# A minibinder against a Bacteroidota DUF4286 family protein

The surface covered by this 74-residue binder was a stretch of β-strands, with neighbouring loops and a little helix, on a DUF4286 family protein from Bacteroidota. All structures and binding effects here were computed, not measured.

Target sequence: MIIYNVTVKLDAMIATEWLEYMQEIHIPDVMNTGCFSSYRISRLIEDTTEDDSPTYIIQYHCPSMEVFEKYEQNFATELREDVIKRYKDRFVSFRTLMEEISNSEN

Starting binder, which had no reliable modelled pose: QNERVERLIRALKNGDYREVVEAVPEAAGVDVTSPISGSTRQFRLLLQLFLQIVKQKDVDDEIVEAVKKALKKV

Predicted complex (target, then binder):
């Protein structure tokens, strides 16, 4: 199992709208590509004294690197552009690809 | 490695935005998926996120201090 992990740091002013957009539109669009079996979105718990900018982590589960490469080739650019057009320079995001070693369901 | 670290520290000290935007994701082993606009707002967000990543990876204290200093200037 491959985990497509996306970490997003947001300008505080857009955070509430961004979360609604992600849950109602963007994540469903990503899931509708058929490349991912499940997702999880979490907010990073931070120990900073100034809470100015929240960080969210979206993890998509993908069956193999071959399927992930299909996502990258056919869908990823357009889906990223949709977010960029909406939020421009008010966020930064990184991705990390991880191989799941184990989980409690198997 | 050491050369990448020294390049990153110099870029942070000089406020070289373009160099930092390219070097921080590379040093952290991540791919940037957001636009690189050169805006001060995006630069601050990048530094804040990088600081969170380096705290988790036990990165060189010199890098941590350089990032903190850059954030004070932004």
């Amino acid at each position: 199992m491959i985990i497509y992990n996306v970490t997003v740091k947001l300008d505080a002013m857009i955070a509430t709208e961004w979360l609604e957009y992600m849950q109602e539109i963007h994540i469903p669009d990503v899931m509708n590509t058929g490349c991912f079996s499940s997702y999880r979105i979490s907010r990073l718990i931070e120990d900073t004294t100034e809470d100015d900018s929240p960080t969210y982590i979206i993890q998509y589960h993908c069956p193999s690197m071959e399927v992930f490469e299909k996502y990258e080739q056919n869908f990823a650019t357009e889906l990223r552009e949709d977010v960029i057009k909406r939020y421009k320079d008010r966020f930064v995001s990184f991705r990390t690809l991880m191989e799941e070693i184990s989980n409690s369901e198997n | 490695q050491n050369e990448r670290v020294e390049r990153l520290i110099r870029a942070l000290k000089n406020g070289d935005y373009r160099e930092v935007v390219e070097a921080v994701p590379e040093a952290a082993g991540v791919d940037v998926t957001s636009p690189i606009s050169g805006s001060t707002r995006q630069f601050r967000l990048l530094l804040q996120l990088f600081l969170q990543i380096v705290k988790q990876k036990d990165v060189d204290d010199e890098i941590v201090e350089a990032v903190k200093k850059a954030l004070k200037k932004v």

## 1. D31E + Q52I

With D31E + Q52I, predicted binding improved, and both swaps were kept. A pose emerged in which the binder's loop residue Glu31 formed a salt bridge and a backbone hydrogen bond with target Arg95. Ile52, in helix 3, rested against target Leu44 and Thr55. Longer acidic reach and added hydrophobic surface may both have helped.

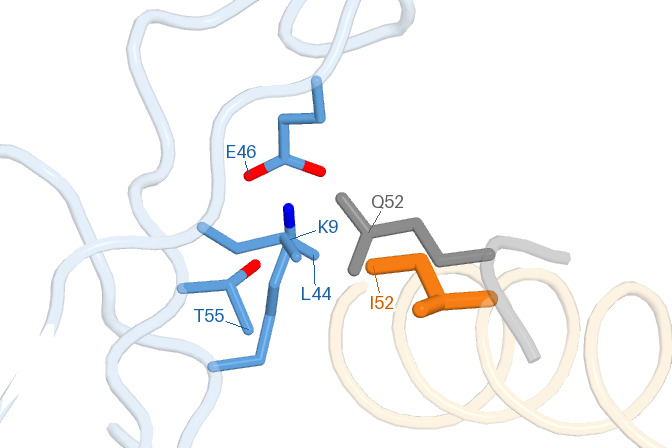
Q52I near target Leu44 and Thr55, with the old side chain gray, the new one orange and target residues blue. Throughout, dashed lines are the polar contacts of just the one model drawn; only those that persist from model to model count as bonds in the text.

## 2. E31S + S39Q + L46I + L49K

These swaps left a far weaker predicted binder, with no dependable pose. Serine could not replace Glu31's salt bridge, and Lys49 put a charge where leucine had touched target Thr7, Lys9, Val92 and Phe94. Either might explain the loss, but no swap was isolated.

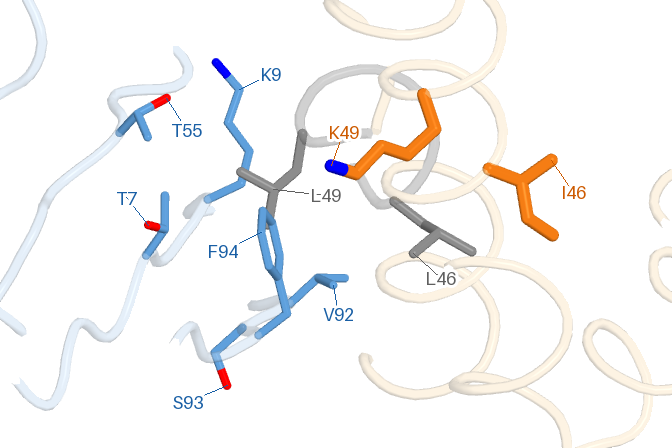
L49K and L46I laid onto the earlier pose, near target Lys9, Val92 and Phe94.

## 3. E31N

Bearing E31N, the binder was predicted to bind less strongly. Asparagine kept the backbone hydrogen bond to target Arg95 but lost the packing and salt bridge. Contacts gained elsewhere did not compensate, suggesting that glutamate's charge, length or both mattered.

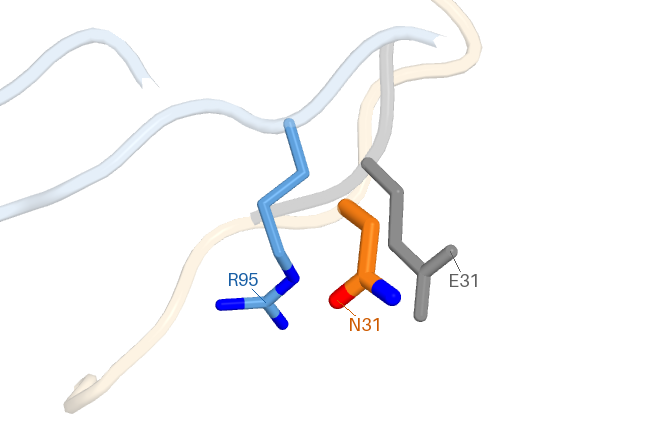
E31N beside target Arg95.

## 4. S37T + I52M

Under S37T + I52M, the modelled interaction was less favoured. Loop residue Thr37 sat closer against target Asp89 than serine had, while Met52 kept target Leu44 but lost Thr55. Branched isoleucine may have filled that spot better.

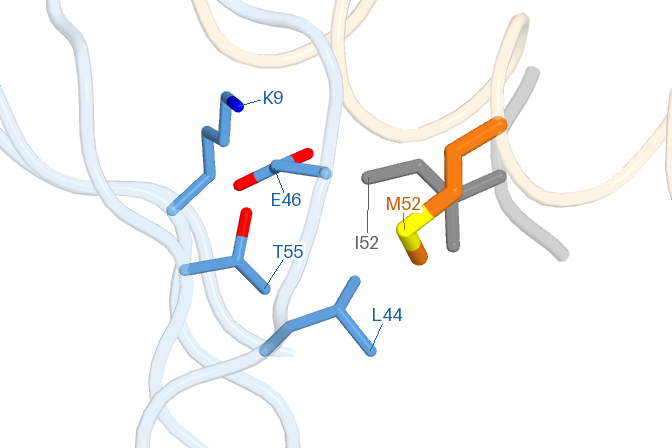
I52M near target Leu44 and Thr55.

## 5. E31D + Q42L + L45G + L46E

This combination appeared to impair binding severely, leaving no credible pose. It shortened Glu31 and stripped helix 3 of Gln42's hydrogen bond to the target Phe91 backbone. It also removed Leu45's broad packing and put an acid where Leu46 had met target Val92.

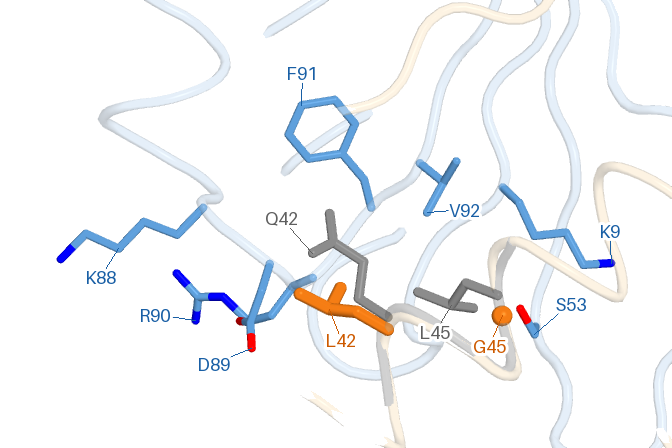
L45G and Q42L laid onto the earlier pose, near target Lys9, Asp89, Phe91 and Val92.

## 6. S34N + L46F

Modeling suggested that the binder gained affinity with S34N + L46F, and both were carried forward. Like serine, loop residue Asn34 hydrogen-bonded to the target backbone at Ser93, but it also bonded to Phe91's backbone and touched Ile84. The larger Phe46 extended leucine's contact with target Val92 to Phe94. Either could account for the gain.

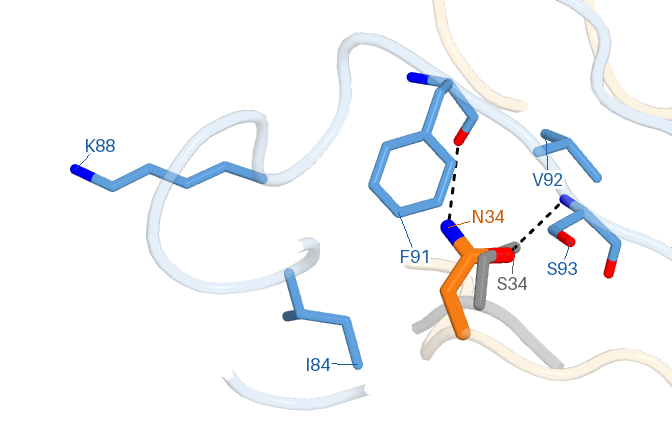
S34N near target Ile84, Phe91 and Ser93.

## 7. V32P + N34T

With V32P + N34T, predicted binding suffered. Pro32 touched target Phe94 as valine had, though it may have constrained the loop. Thr34 bonded to target Ser93 but gave up Ile84 and the Phe91 backbone bond, perhaps for lack of reach.

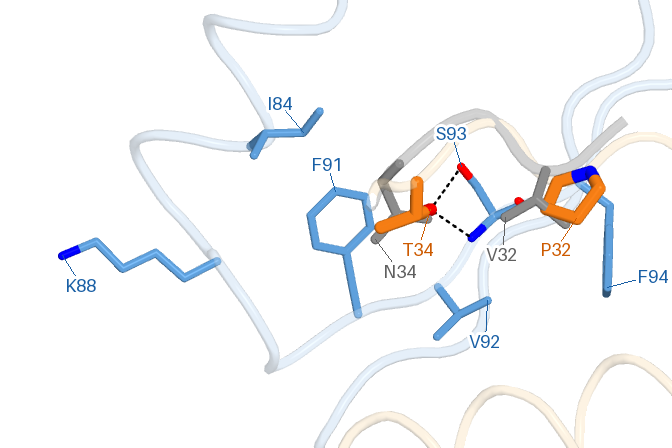
N34T and V32P near target Ile84, Phe91, Ser93 and Phe94.

## 8. R41K + L45V

R41K + L45V left a much weaker binder in the model, without a reliable pose. Arg41 had formed salt bridges with target Asp11 and Asp89, and Leu45 had lain between the target's Lys9–Asp11 and Arg90–Val92 stretches. Though conservative, both swaps shortened side chains that may have needed their length.

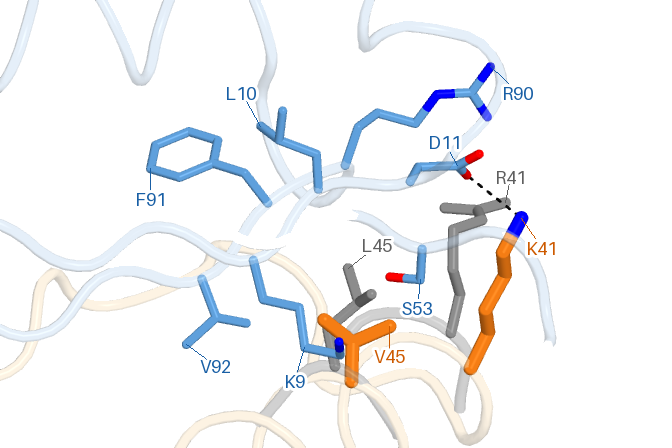
L45V and R41K near target Lys9, Asp11, Arg90 and Phe91.

## 9. N34S + R44Q

Bearing N34S + R44Q, the binder was expected to hold the target less strongly. Ser34 lost target Ile84 and the Phe91 backbone bond, as threonine had. Neutral Gln44, in helix 3, lost arginine's salt bridge to target Asp51, so the cost could not be pinned on either swap.

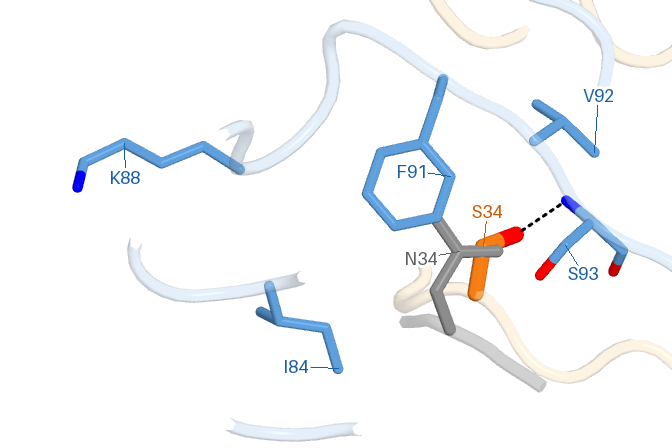
N34S near target Ile84, Phe91 and Ser93.

## 10. L49Q + I53F

Under L49Q + I53F, the predicted interaction was heavily disfavoured, and no convincing pose remained. Polar glutamine replaced a leucine spanning target Thr7, Lys9 and Val92–Phe94. One helical turn along, a bulkier ring replaced the isoleucine touching target Phe94. Lost hydrophobic packing and crowding were both possible causes.

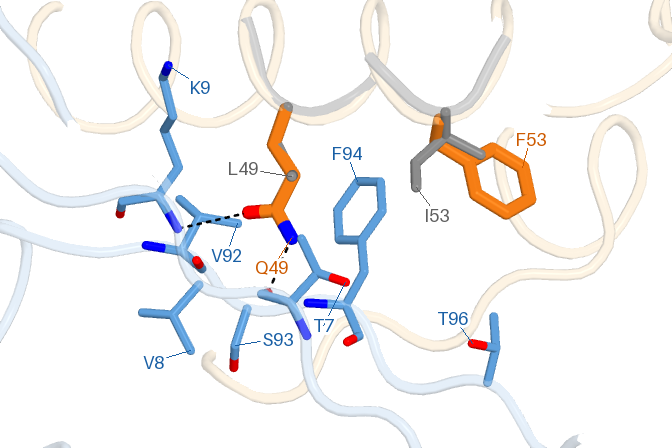
L49Q and I53F near target Thr7, Lys9, Val92 and Phe94.

## 11. S39E

S39E appeared to enhance binding greatly in the model and joined the best design so far. The contacts did not explain why: this loop position traded a hydrogen bond with target Asp89 for a like charge nearby, normally a penalty. Binder Thr33 also rearranged its contacts with target Ser93 and Arg95.

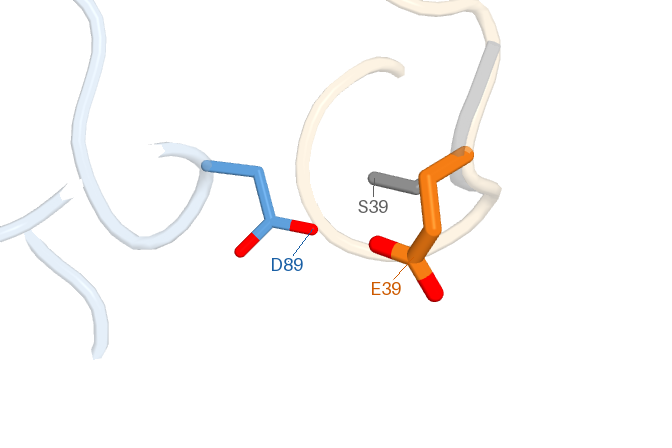
S39E beside target Asp89.

## 12. V30T + I36L + R44E + L45N

Modeling suggested a large loss of affinity with these swaps, and no trustworthy pose. Glu44 put an acid where arginine had paired with target Asp51. Thr30 and Asn45 added polarity at packing sites, the former against target Phe94 and Thr96, while Leu36 reshaped a side chain that had touched target Val92.

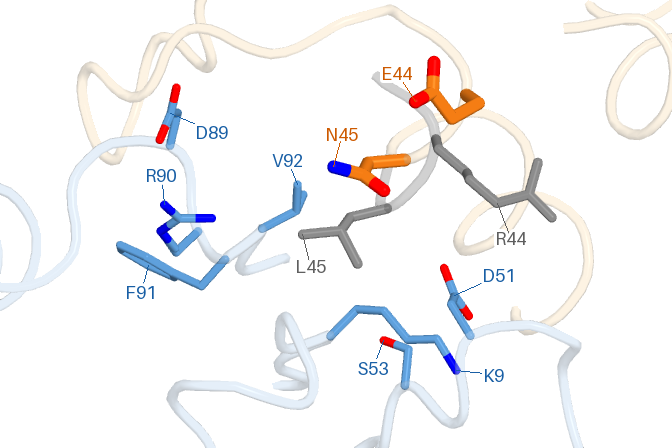
L45N and R44E laid onto the earlier pose, near target Lys9, Asp51 and Phe91.

## 13. T33G + I53F + I63L + L71I

With these swaps, predicted binding improved, and all were retained. Gly33 gave up threonine's side-chain contacts but hydrogen-bonded through its backbone to target Ser93 and Arg95. Phe53 kept target Phe94 and added Thr7, while Leu63 and Ile71 in helix 4 made no lasting target contact. Binder Gln48 gained a bond to target Ser53, and binder Arg44 lost its salt bridge.

Credit could not be divided, but Phe53's acceptability here pointed to L49Q as the likelier problem in variant 10.

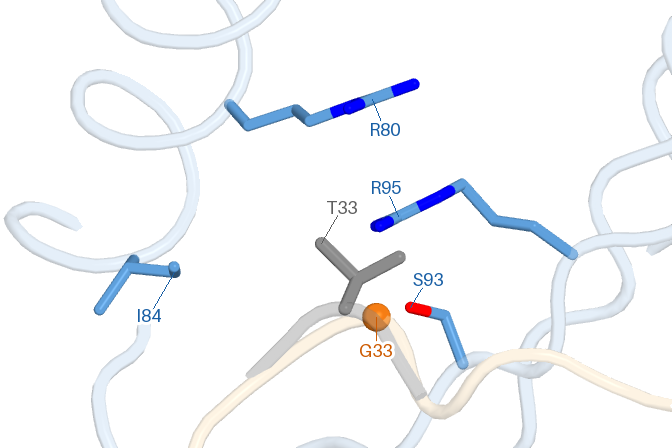
T33G near target Arg80, Ser93 and Arg95.

## 14. V32L + L45I

V32L + L45I left a roughly equal predicted binder and was not adopted. Leu32 preserved the contact with target Phe94. Ile45 kept target Lys9 and Asp11 and exchanged Leu10 and Phe91 for Val92, apparently an even trade.

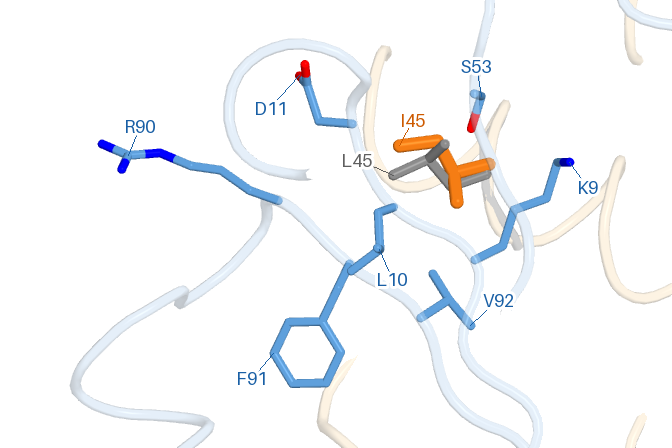
L45I near target Lys9, Leu10, Phe91 and Val92.

## 15. S37T + Q48K

Bearing S37T + Q48K, the binder had about the same predicted strength, so neither swap was kept. Thr37, like serine, only grazed target Asp89. Lys48 replaced glutamine's hydrogen bonds to target Asp51 and Ser53 with a salt bridge to Asp51. Binder Arg41 lost its bridge to target Asp11, possibly offsetting any gain.

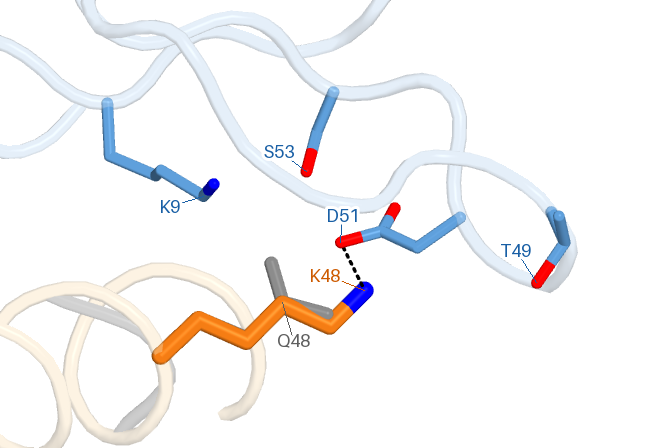
Q48K near target Lys9, Asp51 and Ser53.

## 16. A23L + L45I

Under A23L + L45I, the modelled interaction was essentially unaffected, and the best design so far stood. Position 23, in helix 2, had no steady target contact before or after. Ile45 again traded target Leu10 and Phe91 for Val92, suggesting that a hydrophobe of leucine's size sufficed.

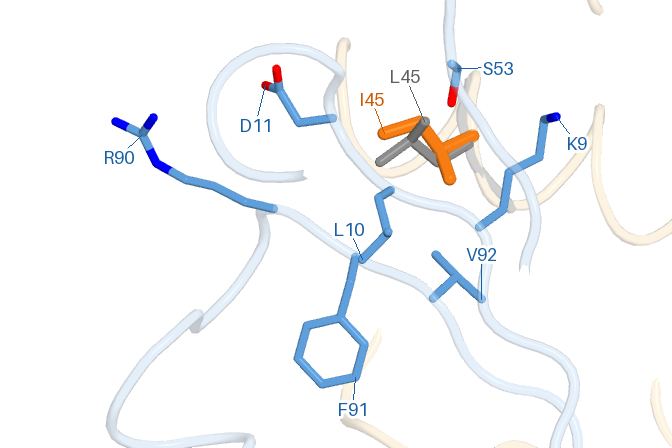
L45I among target Lys9, Asp11, Phe91 and Val92.

## The final design and what the target wanted

Variant 13 was the best overall, with a confident modelled interface and far better predicted binding than the start. It carried D31E + T33G + S34N + S39E + L46F + Q52I + I53F + I63L + L71I.

Final sequence: QNERVERLIRALKNGDYREVVEAVPEAAGVEVGNPISGETRQFRLFLQLFLIFVKQKDVDDELVEAVKKAIKKV

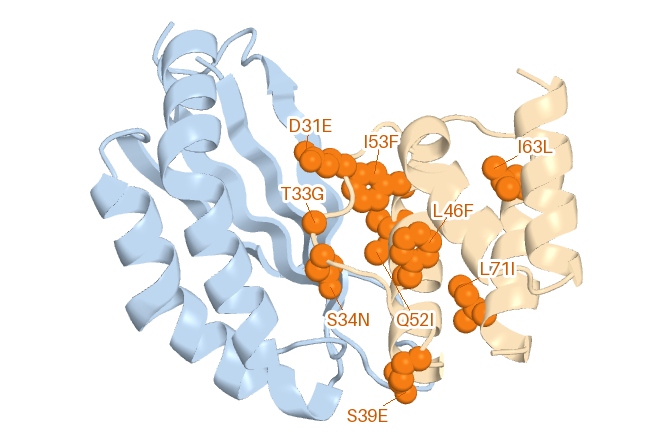
The final complex, with the target pale blue, the binder pale orange and side chains changed from the start as orange spheres.

The predictions favoured a binder loop hydrogen-bonded along the target's Phe91–Arg95 strand, with Glu31 pairing with target Arg95 and Asn34 reaching the target backbone. Glu39 was strongly favoured, for unclear reasons.

On binder helix 3, they favoured leucine or isoleucine at 45, Leu49 across the strands, Phe46 and Phe53 against target Phe94, and Ile52 against target Leu44 and Thr55. Binder Arg41 and Gln48 supplied polar partners for target Asp11 and Asp51.

The changes to avoid, by these predictions, were shorter or neutral residues at binder position 31, small or polar ones at 45, and polar or charged ones at 49. Most of that evidence came from combined swaps, so it implicated these positions without proving each one's role.